# Mutating a minibinder against an Empedobacter HEAT repeat protein

The target is a HEAT repeat domain-containing protein from Empedobacter.

Target sequence: MTDWQQLKLLDAITILPNLDEVYVIISNWLKSPNQSVKILTMKLIRKFQLLQMHDLVADNLHDSDEKVVEETIKTLVRIEDDSTSKLLIEQYETCNEKFQIQILKALEKISNPENNTFLETQAKENPSFSVKKASVRALNNCCSKTNLQKLAHQSNSPELKQIINQIIQEN

Starting binder: SPSLRALIRAALNVDKSREELEKLAREEGFSDEEVEIFLDIVEEERKKGESAEDTAFAVLAHMF

Structure prediction before any mutation:
Amino acid sequence: MTDWQQLKLLDAITILPNLDEVYVIISNWLKSPNQSVKILTMKLIRKFQLLQMHDLVADNLHDSDEKVVEETIKTLVRIEDDSTSKLLIEQYETCNEKFQIQILKALEKISNPENNTFLETQAKENPSFSVKKASVRALNNCCSKTNLQKLAHQSNSPELKQIINQIIQEN
Amino acid sequence: SPSLRALIRAALNVDKSREELEKLAREEGFSDEEVEIFLDIVEEERKKGESAEDTAFAVLAHMF
Repeated sequence: MTDWQQLKLLDAITILPNLDEVYVIISNWLKSPNQSVKILTMKLIRKFQLLQMHDLVADNLHDSDEKVVEETIKTLVRIEDDSTSKLLIEQYETCNEKFQIQILKALEKISNPENNTFLETQAKENPSFSVKKASVRALNNCCSKTNLQKLAHQSNSPELKQIINQIIQEN
Repeated sequence: SPSLRALIRAALNVDKSREELEKLAREEGFSDEEVEIFLDIVEEERKKGESAEDTAFAVLAHMF
């Protein structure tokens, strides 16, 4: 069945996530060589909360098209499971600063305290001001204000103290 | 914004003339702005020489 015929089928069934034909279509489209098909598919997965597609979505973290990678991260946040933070942190170690900041924003939304050690390391040790700031924003959403003030007090970095104070005042 | 069904119906007809596409989009309930965006995407894809199938998915990826 061509993608054209599959699109006609989706129109006819008024897409519900419990239909076998819908699952087959979504699975094939996540593997499409056409980036527009992948992007549409991720929007459908978010719209209908197709949680079972998490691992197939995650395979697209390695796509060569940056827009596909951006949509993949957004989709994993919306359909997250227990492995989502680990997958994003693994990707973080091999990607550019643009995607590092996007991943830190994703970890902020996930708000999982298990990420705190990773986030504290990035806030203390990453040479980029933008990365430090995004790391502290993620900590602020999943840590108490007291824990952030403790981090600032324990730090020998005036820059990190300033970032923490700014973010606490903004919220 | 257009419903997913309305977008799919518009996208399935992207091989038609500009006049037919405008009429169909309005019948599906697209606003004036949504009609303009739809027709602009189709025209840009046609200038690139993209197939009707690829044009349909470009419409859906952008407008949904």

All structures and outcomes here are predictions from a structural model, plausible but untested by experiment.

## Round 1: D54G and H62F

Each round mutates the reference, the best binder so far, initially the starting design. In binder helix 4, D54 hydrogen-bonds to target N34, and H62 grazes target K43. Do D54G and H62F favour binding or disfavour it?

Result: They are predicted to disfavour it strongly, and the reference stays. No reliable complex emerges. Glycine cannot make the side-chain hydrogen bond and may loosen the helix.

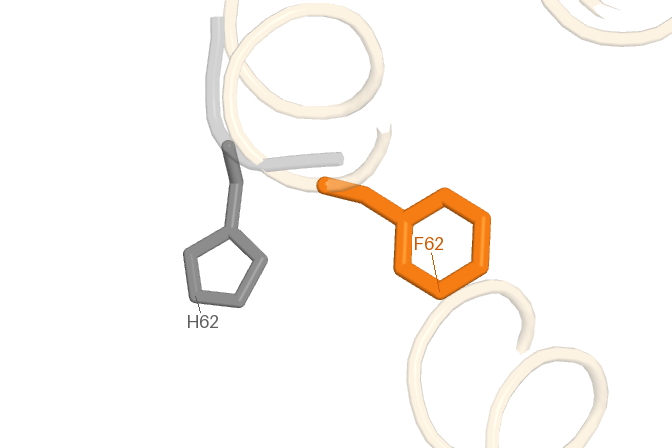
H62F overlaid on the reference pose, with no target residue near enough to draw; close-ups show old side chains gray, new ones orange and target residues blue. Dashes in these pictures mark polar contacts in a single prediction; some don't hold up in repeat predictions, and the text doesn't count them.

## Round 2: E53Q, A61L and F64A

Binder E53 lies against target W4 and hydrogen-bonds to its backbone, near the like-charged target D3. A61 meets target S36 and I39, and the terminal F64 covers target K43, L44 and K47. How do these mutations change affinity?

Result: They probably lower it greatly, leaving the placement uncertain. Leucine may crowd position 61, while alanine gives up most of the nonpolar surface at 64.

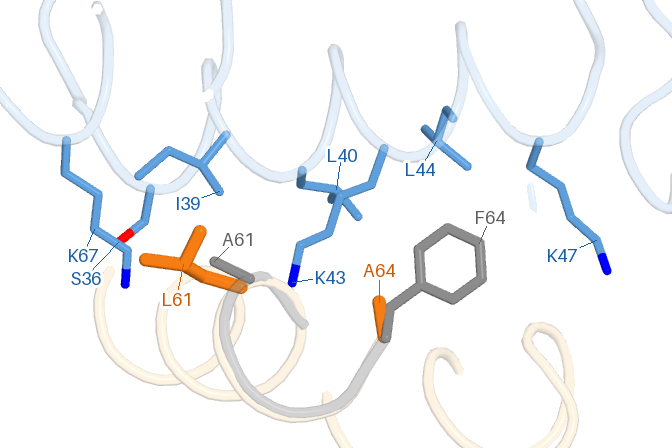
A61L and F64A overlaid on the reference pose, near target S36, I39, K43 and L44.

## Round 3: L4Q, A61R and F64L

L4, in binder helix 1, rests against target L44 and F48. The backbones of A61 and F64 both hydrogen-bond to target K43. Is this trio an upgrade?

Result: No, a large predicted downgrade, with no dependable pose. Glutamine suits a nonpolar patch poorly, and arginine may bring bulk and positive charge too near K43.

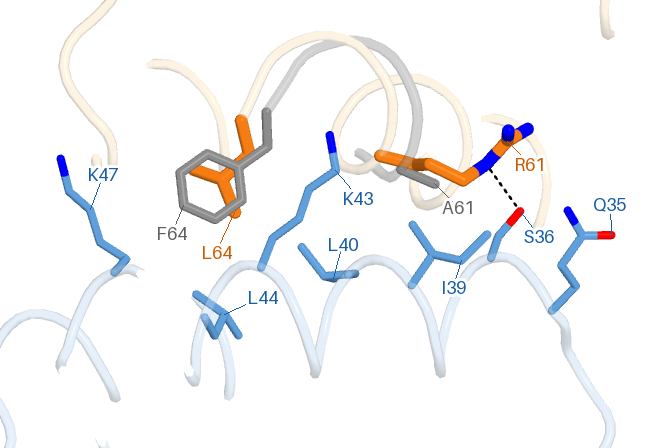
F64L and A61R with target I39, K43, L44 and K47.

## Round 4: A52S and E53V

Binder A52 only brushes target W4, whereas E53 leans on it and bonds to its backbone. Do these mutations favour binding or disfavour it?

Result: They strongly disfavour it in the model, which cannot settle on a complex. Valine has no hydrogen-bonding side chain, and both replacements are poorer helix formers, which may unsettle helix 4.

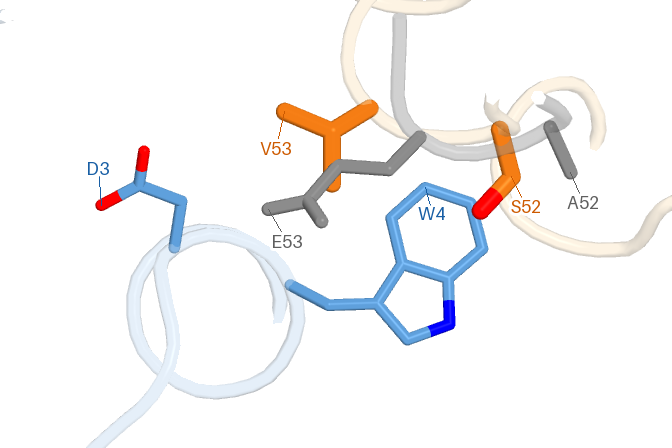
E53V and A52S overlaid on the reference pose, beside target D3 and W4.

## Round 5: E53D, L60V and F64H

Binder E53 adjoins target W4, L60 meets target L7 and L40, and F64 lies across target K43, L44 and K47. How do these substitutions change affinity?

Result: They probably reduce it sharply, and no convincing pose remains. Aspartate and valine keep the original chemistry but may fall short of their partners, while histidine is more polar than phenylalanine.

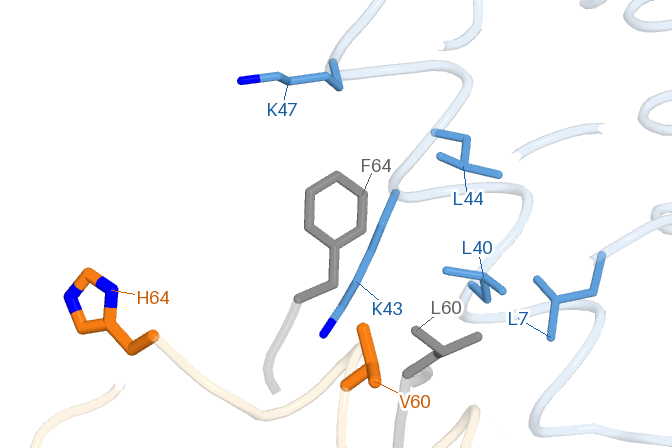
F64H and L60V overlaid on the reference pose, near target L7, L40 and L44.

## Round 6: I8K, F57N and A61H

Binder I8 touches target L7, L10 and D11. F57 nestles among target D3, L7, W29, V37 and L40, with A61 close to target S36. Is this set an upgrade?

Result: No, a steep predicted downgrade, without a credible complex. Asparagine probably leaves a largely hydrophobic pocket unfilled, and histidine may be too big for position 61.

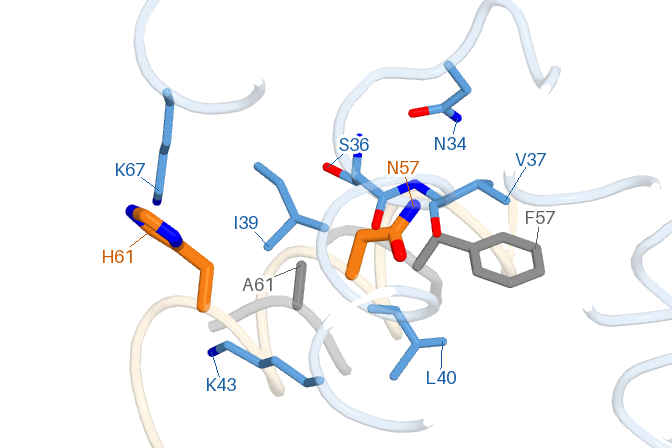
F57N and A61H overlaid on the reference pose, near target S36, V37, I39 and L40.

## Round 7: F57Y and F64L

Binder F57 fills the pocket lined by target W29 and L40, while F64 reaches target K43, L44 and K47. Do these mutations favour binding or disfavour it?

Result: They are predicted to disfavour it, and the binder shifts position. Y57 keeps target L7 and V37 but loses D3, W29 and L40. L64 holds target K43 and L44 but not K47. The pocket may lack room for tyrosine's hydroxyl.

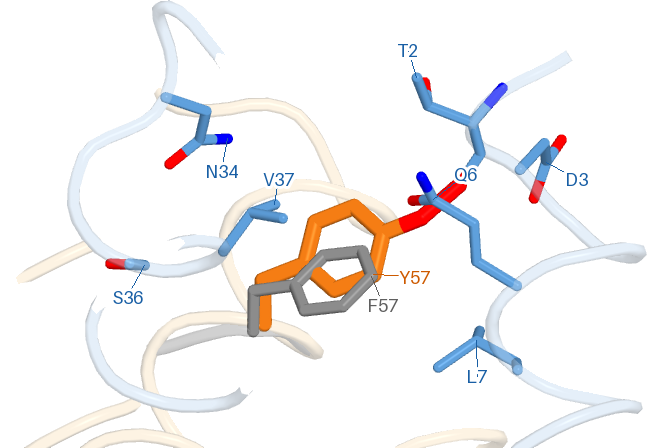
F57Y with target D3, L7, S36 and V37.

## Round 8: R9Q, A56Y and F64A

Binder R9 forms a salt bridge with target D11, A56 sits against target W4, and F64 covers target L44. How do these mutations change affinity?

Result: They probably lower it greatly, with no trustworthy pose. Tyrosine may collide with W4 where a methyl group fitted, and alanine offers L44 little cover.

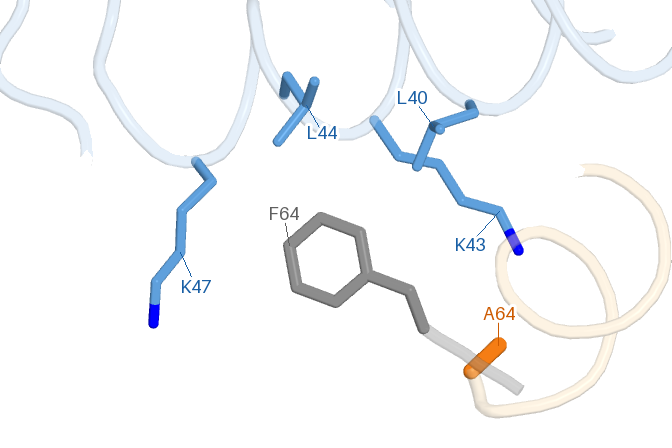
F64A overlaid on the reference pose, near target L40, K43, L44 and K47.

## Round 9: I8A and L60F

Binder I8 and L60 share target L7, with I8 also touching target L10 and D11, and L60 target L40. Is this pair an upgrade?

Result: No, a large computed downgrade, and the placement is unresolved. Alanine may leave a gap that a rigid ring at 60 cannot make up for, and the ring may itself clash.

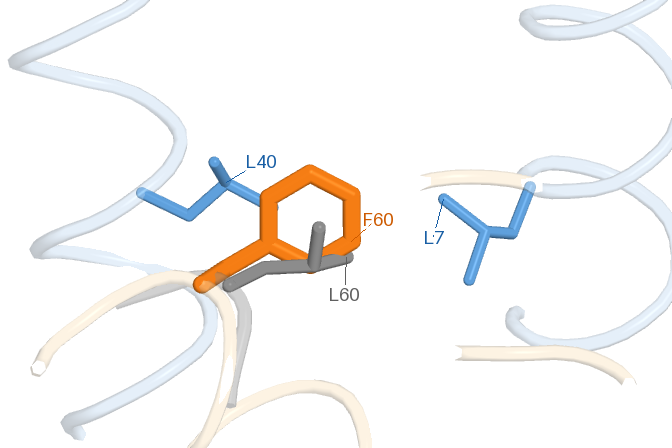
L60F overlaid on the reference pose, beside target L7 and L40.

## Round 10: L4M, A58P and A61S

Binder L4 contacts target L44 and F48. A58 skims target S36, and A61 fits against target S36 and I39. Do these mutations favour binding or disfavour it?

Result: They are expected to disfavour it strongly, yielding no reliable pose. Proline is the likeliest cause, since it breaks backbone hydrogen bonding within a helix, though it is not tested alone.

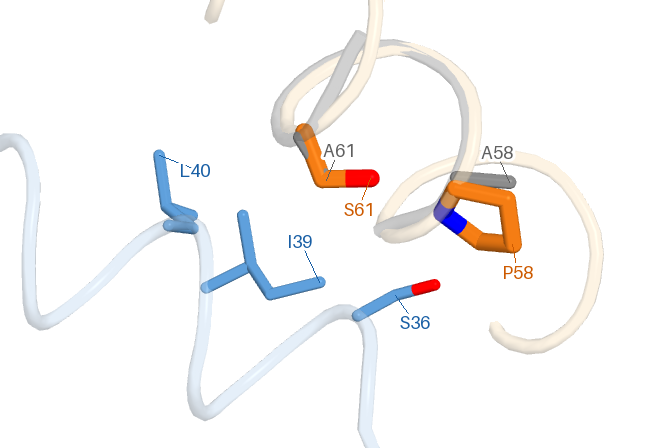
A61S and A58P with target S36, I39 and L40.

## Round 11: L4W, H62Y and F64D

Binder L4 and F64 both rest on target L44, while H62 hardly reaches target K43. How do these mutations change affinity?

Result: They probably cut it sharply, and the model finds no firm placement. Aspartate might seem to suit the nearby target lysines, but it puts a charge against L44. Tryptophan may also overfill position 4.

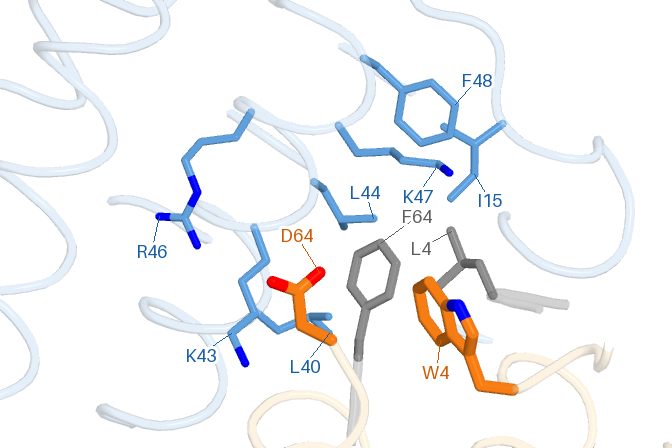
F64D and L4W overlaid on the reference pose, near target K43, L44, K47 and F48.

## Round 12: R9K, F57W and F64M

Binder R9 pairs with target D11, F57 occupies the pocket at target W29, and F64 lies over target L44. Are these substitutions an upgrade?

Result: No, a large predicted downgrade, lacking a dependable complex. Each keeps its chemical class, so shape may be the problem, particularly tryptophan's larger ring system at 57.

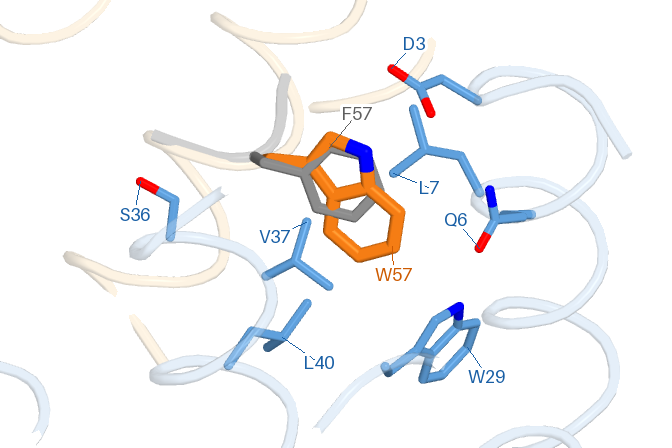
F57W with target L7, W29, V37 and L40.

## Round 13: A52S and F57L

Binder A52 is at the fringe of target W4, while F57 reaches target L7, W29, V37 and L40. Do these mutations favour binding or disfavour it?

Result: They strongly disfavour it in the prediction, and the starting design remains the reference. No clear pose appears. Leucine may underfill the pocket, although A52S, shared with round 4, could also contribute.

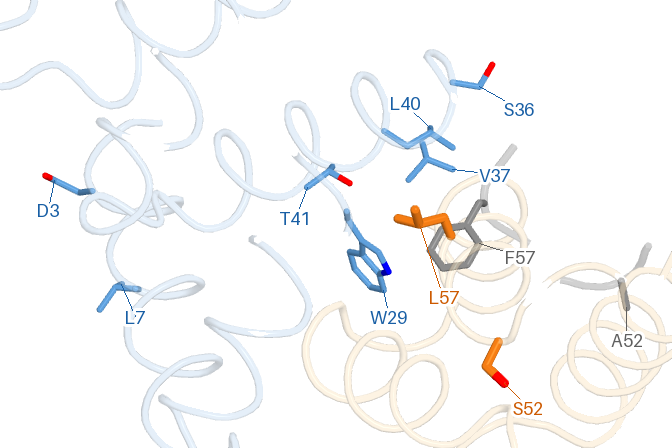
F57L and A52S with target L7, W29, V37 and L40.

## Round 14: R5E, I8R and E45Q

Binder R5 forms a salt bridge with target D11, and I8 touches target L7, L10 and D11. E45, in helix 3, has no lasting target contact. How do these mutations change affinity?

Result: They probably raise it, and this variant becomes the reference. R8 forms a salt bridge with target D11, hydrogen-bonds to the backbone of target K8 and lies along target L10. Binder R9 loses its salt bridge, E5 sits near the like-charged D11, and Q45 stays off the interface. One well-placed arginine may outweigh those costs, though no variant isolates it.

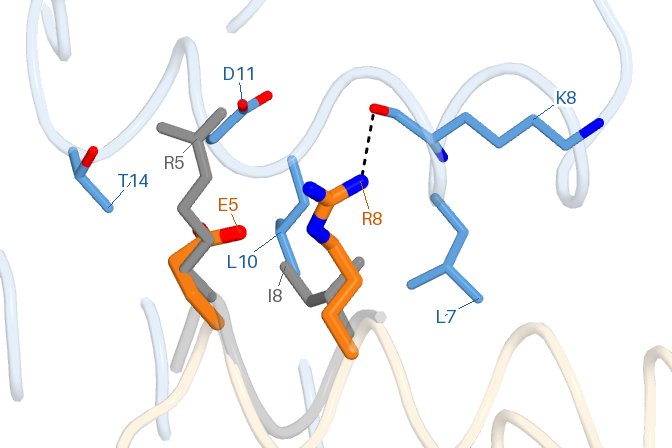
I8R and R5E with target L7, K8, L10, D11 and T14.

## Round 15: H62E and F64L

Binder H62 grazes target K43. F64 bonds to that lysine through its backbone and contacts it along with target L44 and K47. Is this pair an upgrade?

Result: Yes, a predicted upgrade, and the new reference. L64 keeps its hold on K43 and L44 but loses K47, while E62 only brushes K43. Binder L4 gains target T14, and binder E53 is no longer close to target D3. Glutamate may complement the lysine's charge, but the contacts do not clearly explain the gain. Leucine's tolerance here suggests that its companion mutations drove the losses in rounds 3 and 7.

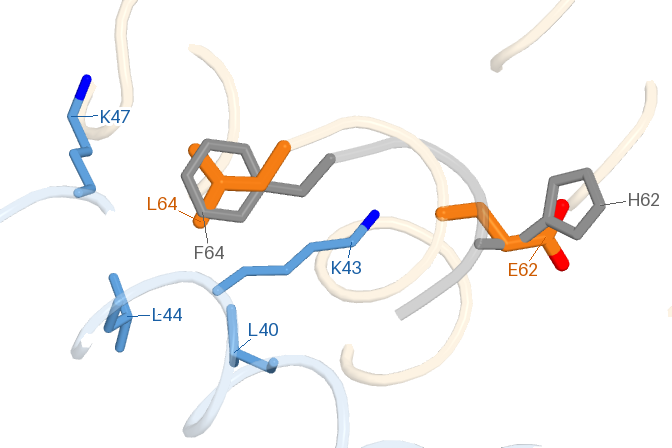
F64L and H62E with target L40, K43, L44 and K47.

## Round 16: L12V, F57Y and L60D

Binder L12, F57 and L60 converge on target L7. L12 also meets target W4, and the other two meet target L40. Do these mutations favour binding or disfavour it?

Result: They are predicted to disfavour it strongly, so the reference stays. The pose becomes uncertain. Burying aspartate between leucines is probably costly, and tyrosine again may fit poorly.

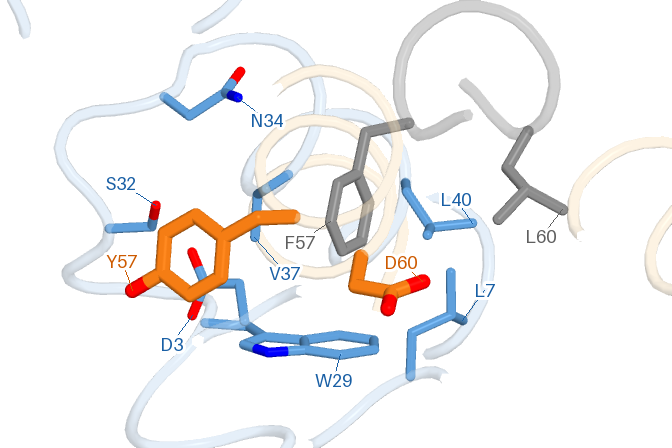
F57Y and L60D overlaid on the reference pose, near target L7, W29, V37 and L40.

## Round 17: R8Q, E53S and A58G

Binder R8 pairs with target D11 and bonds to the backbones of target L7 and K8. E53 leans on target W4, and A58 skims target S36. How do these mutations change affinity?

Result: They probably lower it greatly, and the reference stands. Q8 loses the salt bridge, instead bonding to the backbone of target L10 and touching target I13 and T14. S53 hydrogen-bonds to target D3, G58 still skims S36, and binder A61 gains target L40. However, binder D54, A56 and F57 lose target N34, W4 and D3 respectively. The new contacts apparently cannot replace the old, and glycine may weaken the helix.

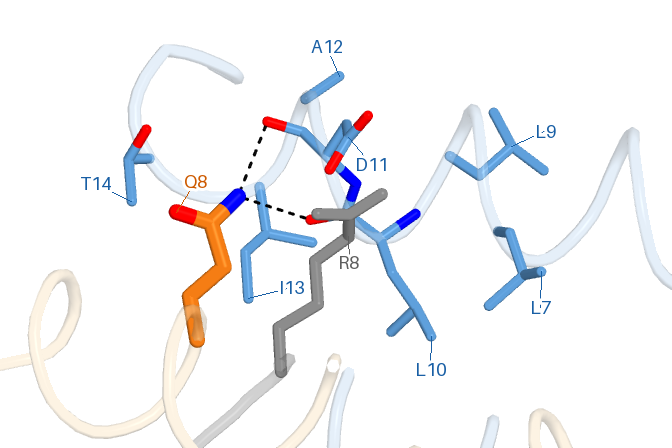
R8Q with target L10, D11, I13 and T14.

## The final design

The best design is the round 15 variant, carrying R5E, I8R, E45Q, H62E and F64L. It is predicted to bind far better than the start, with a confidently modelled interface.

Final binder: SPSLEALRRAALNVDKSREELEKLAREEGFSDEEVEIFLDIVEEQRKKGESAEDTAFAVLAEML

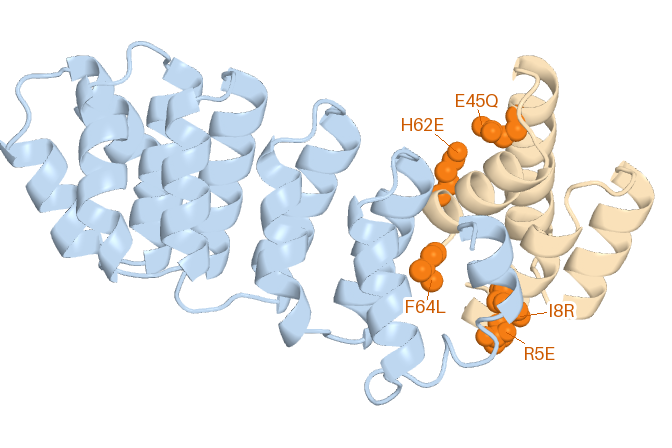
The final complex, with the target pale blue, the binder pale orange and the mutated side chains as orange spheres.

## What this target wants

The predictions favour a hydrophobic centre on binder helices 1 and 4: phenylalanine at 57 against target L7, W29, V37 and L40, with leucines at 4, 12 and 60. Small alanines at 56 and 61 suit the close approaches to target W4, S36 and I39. Position 64 accepts leucine or phenylalanine over target L44, its backbone bonding to target K43.

Around this centre, the favoured design has arginine at 8 for target D11 and the nearby backbone, glutamate at 53 against target W4, and aspartate at 54 for target N34. The original salt bridges from positions 5 and 9 appear dispensable once R8 is present.

The predictions argue against resizing 57 or 60, making nonpolar contacts polar, adding bulk at 56 or 61, and placing glycine or proline in helix 4. Every round combines mutations, so these preferences for individual positions remain inferences.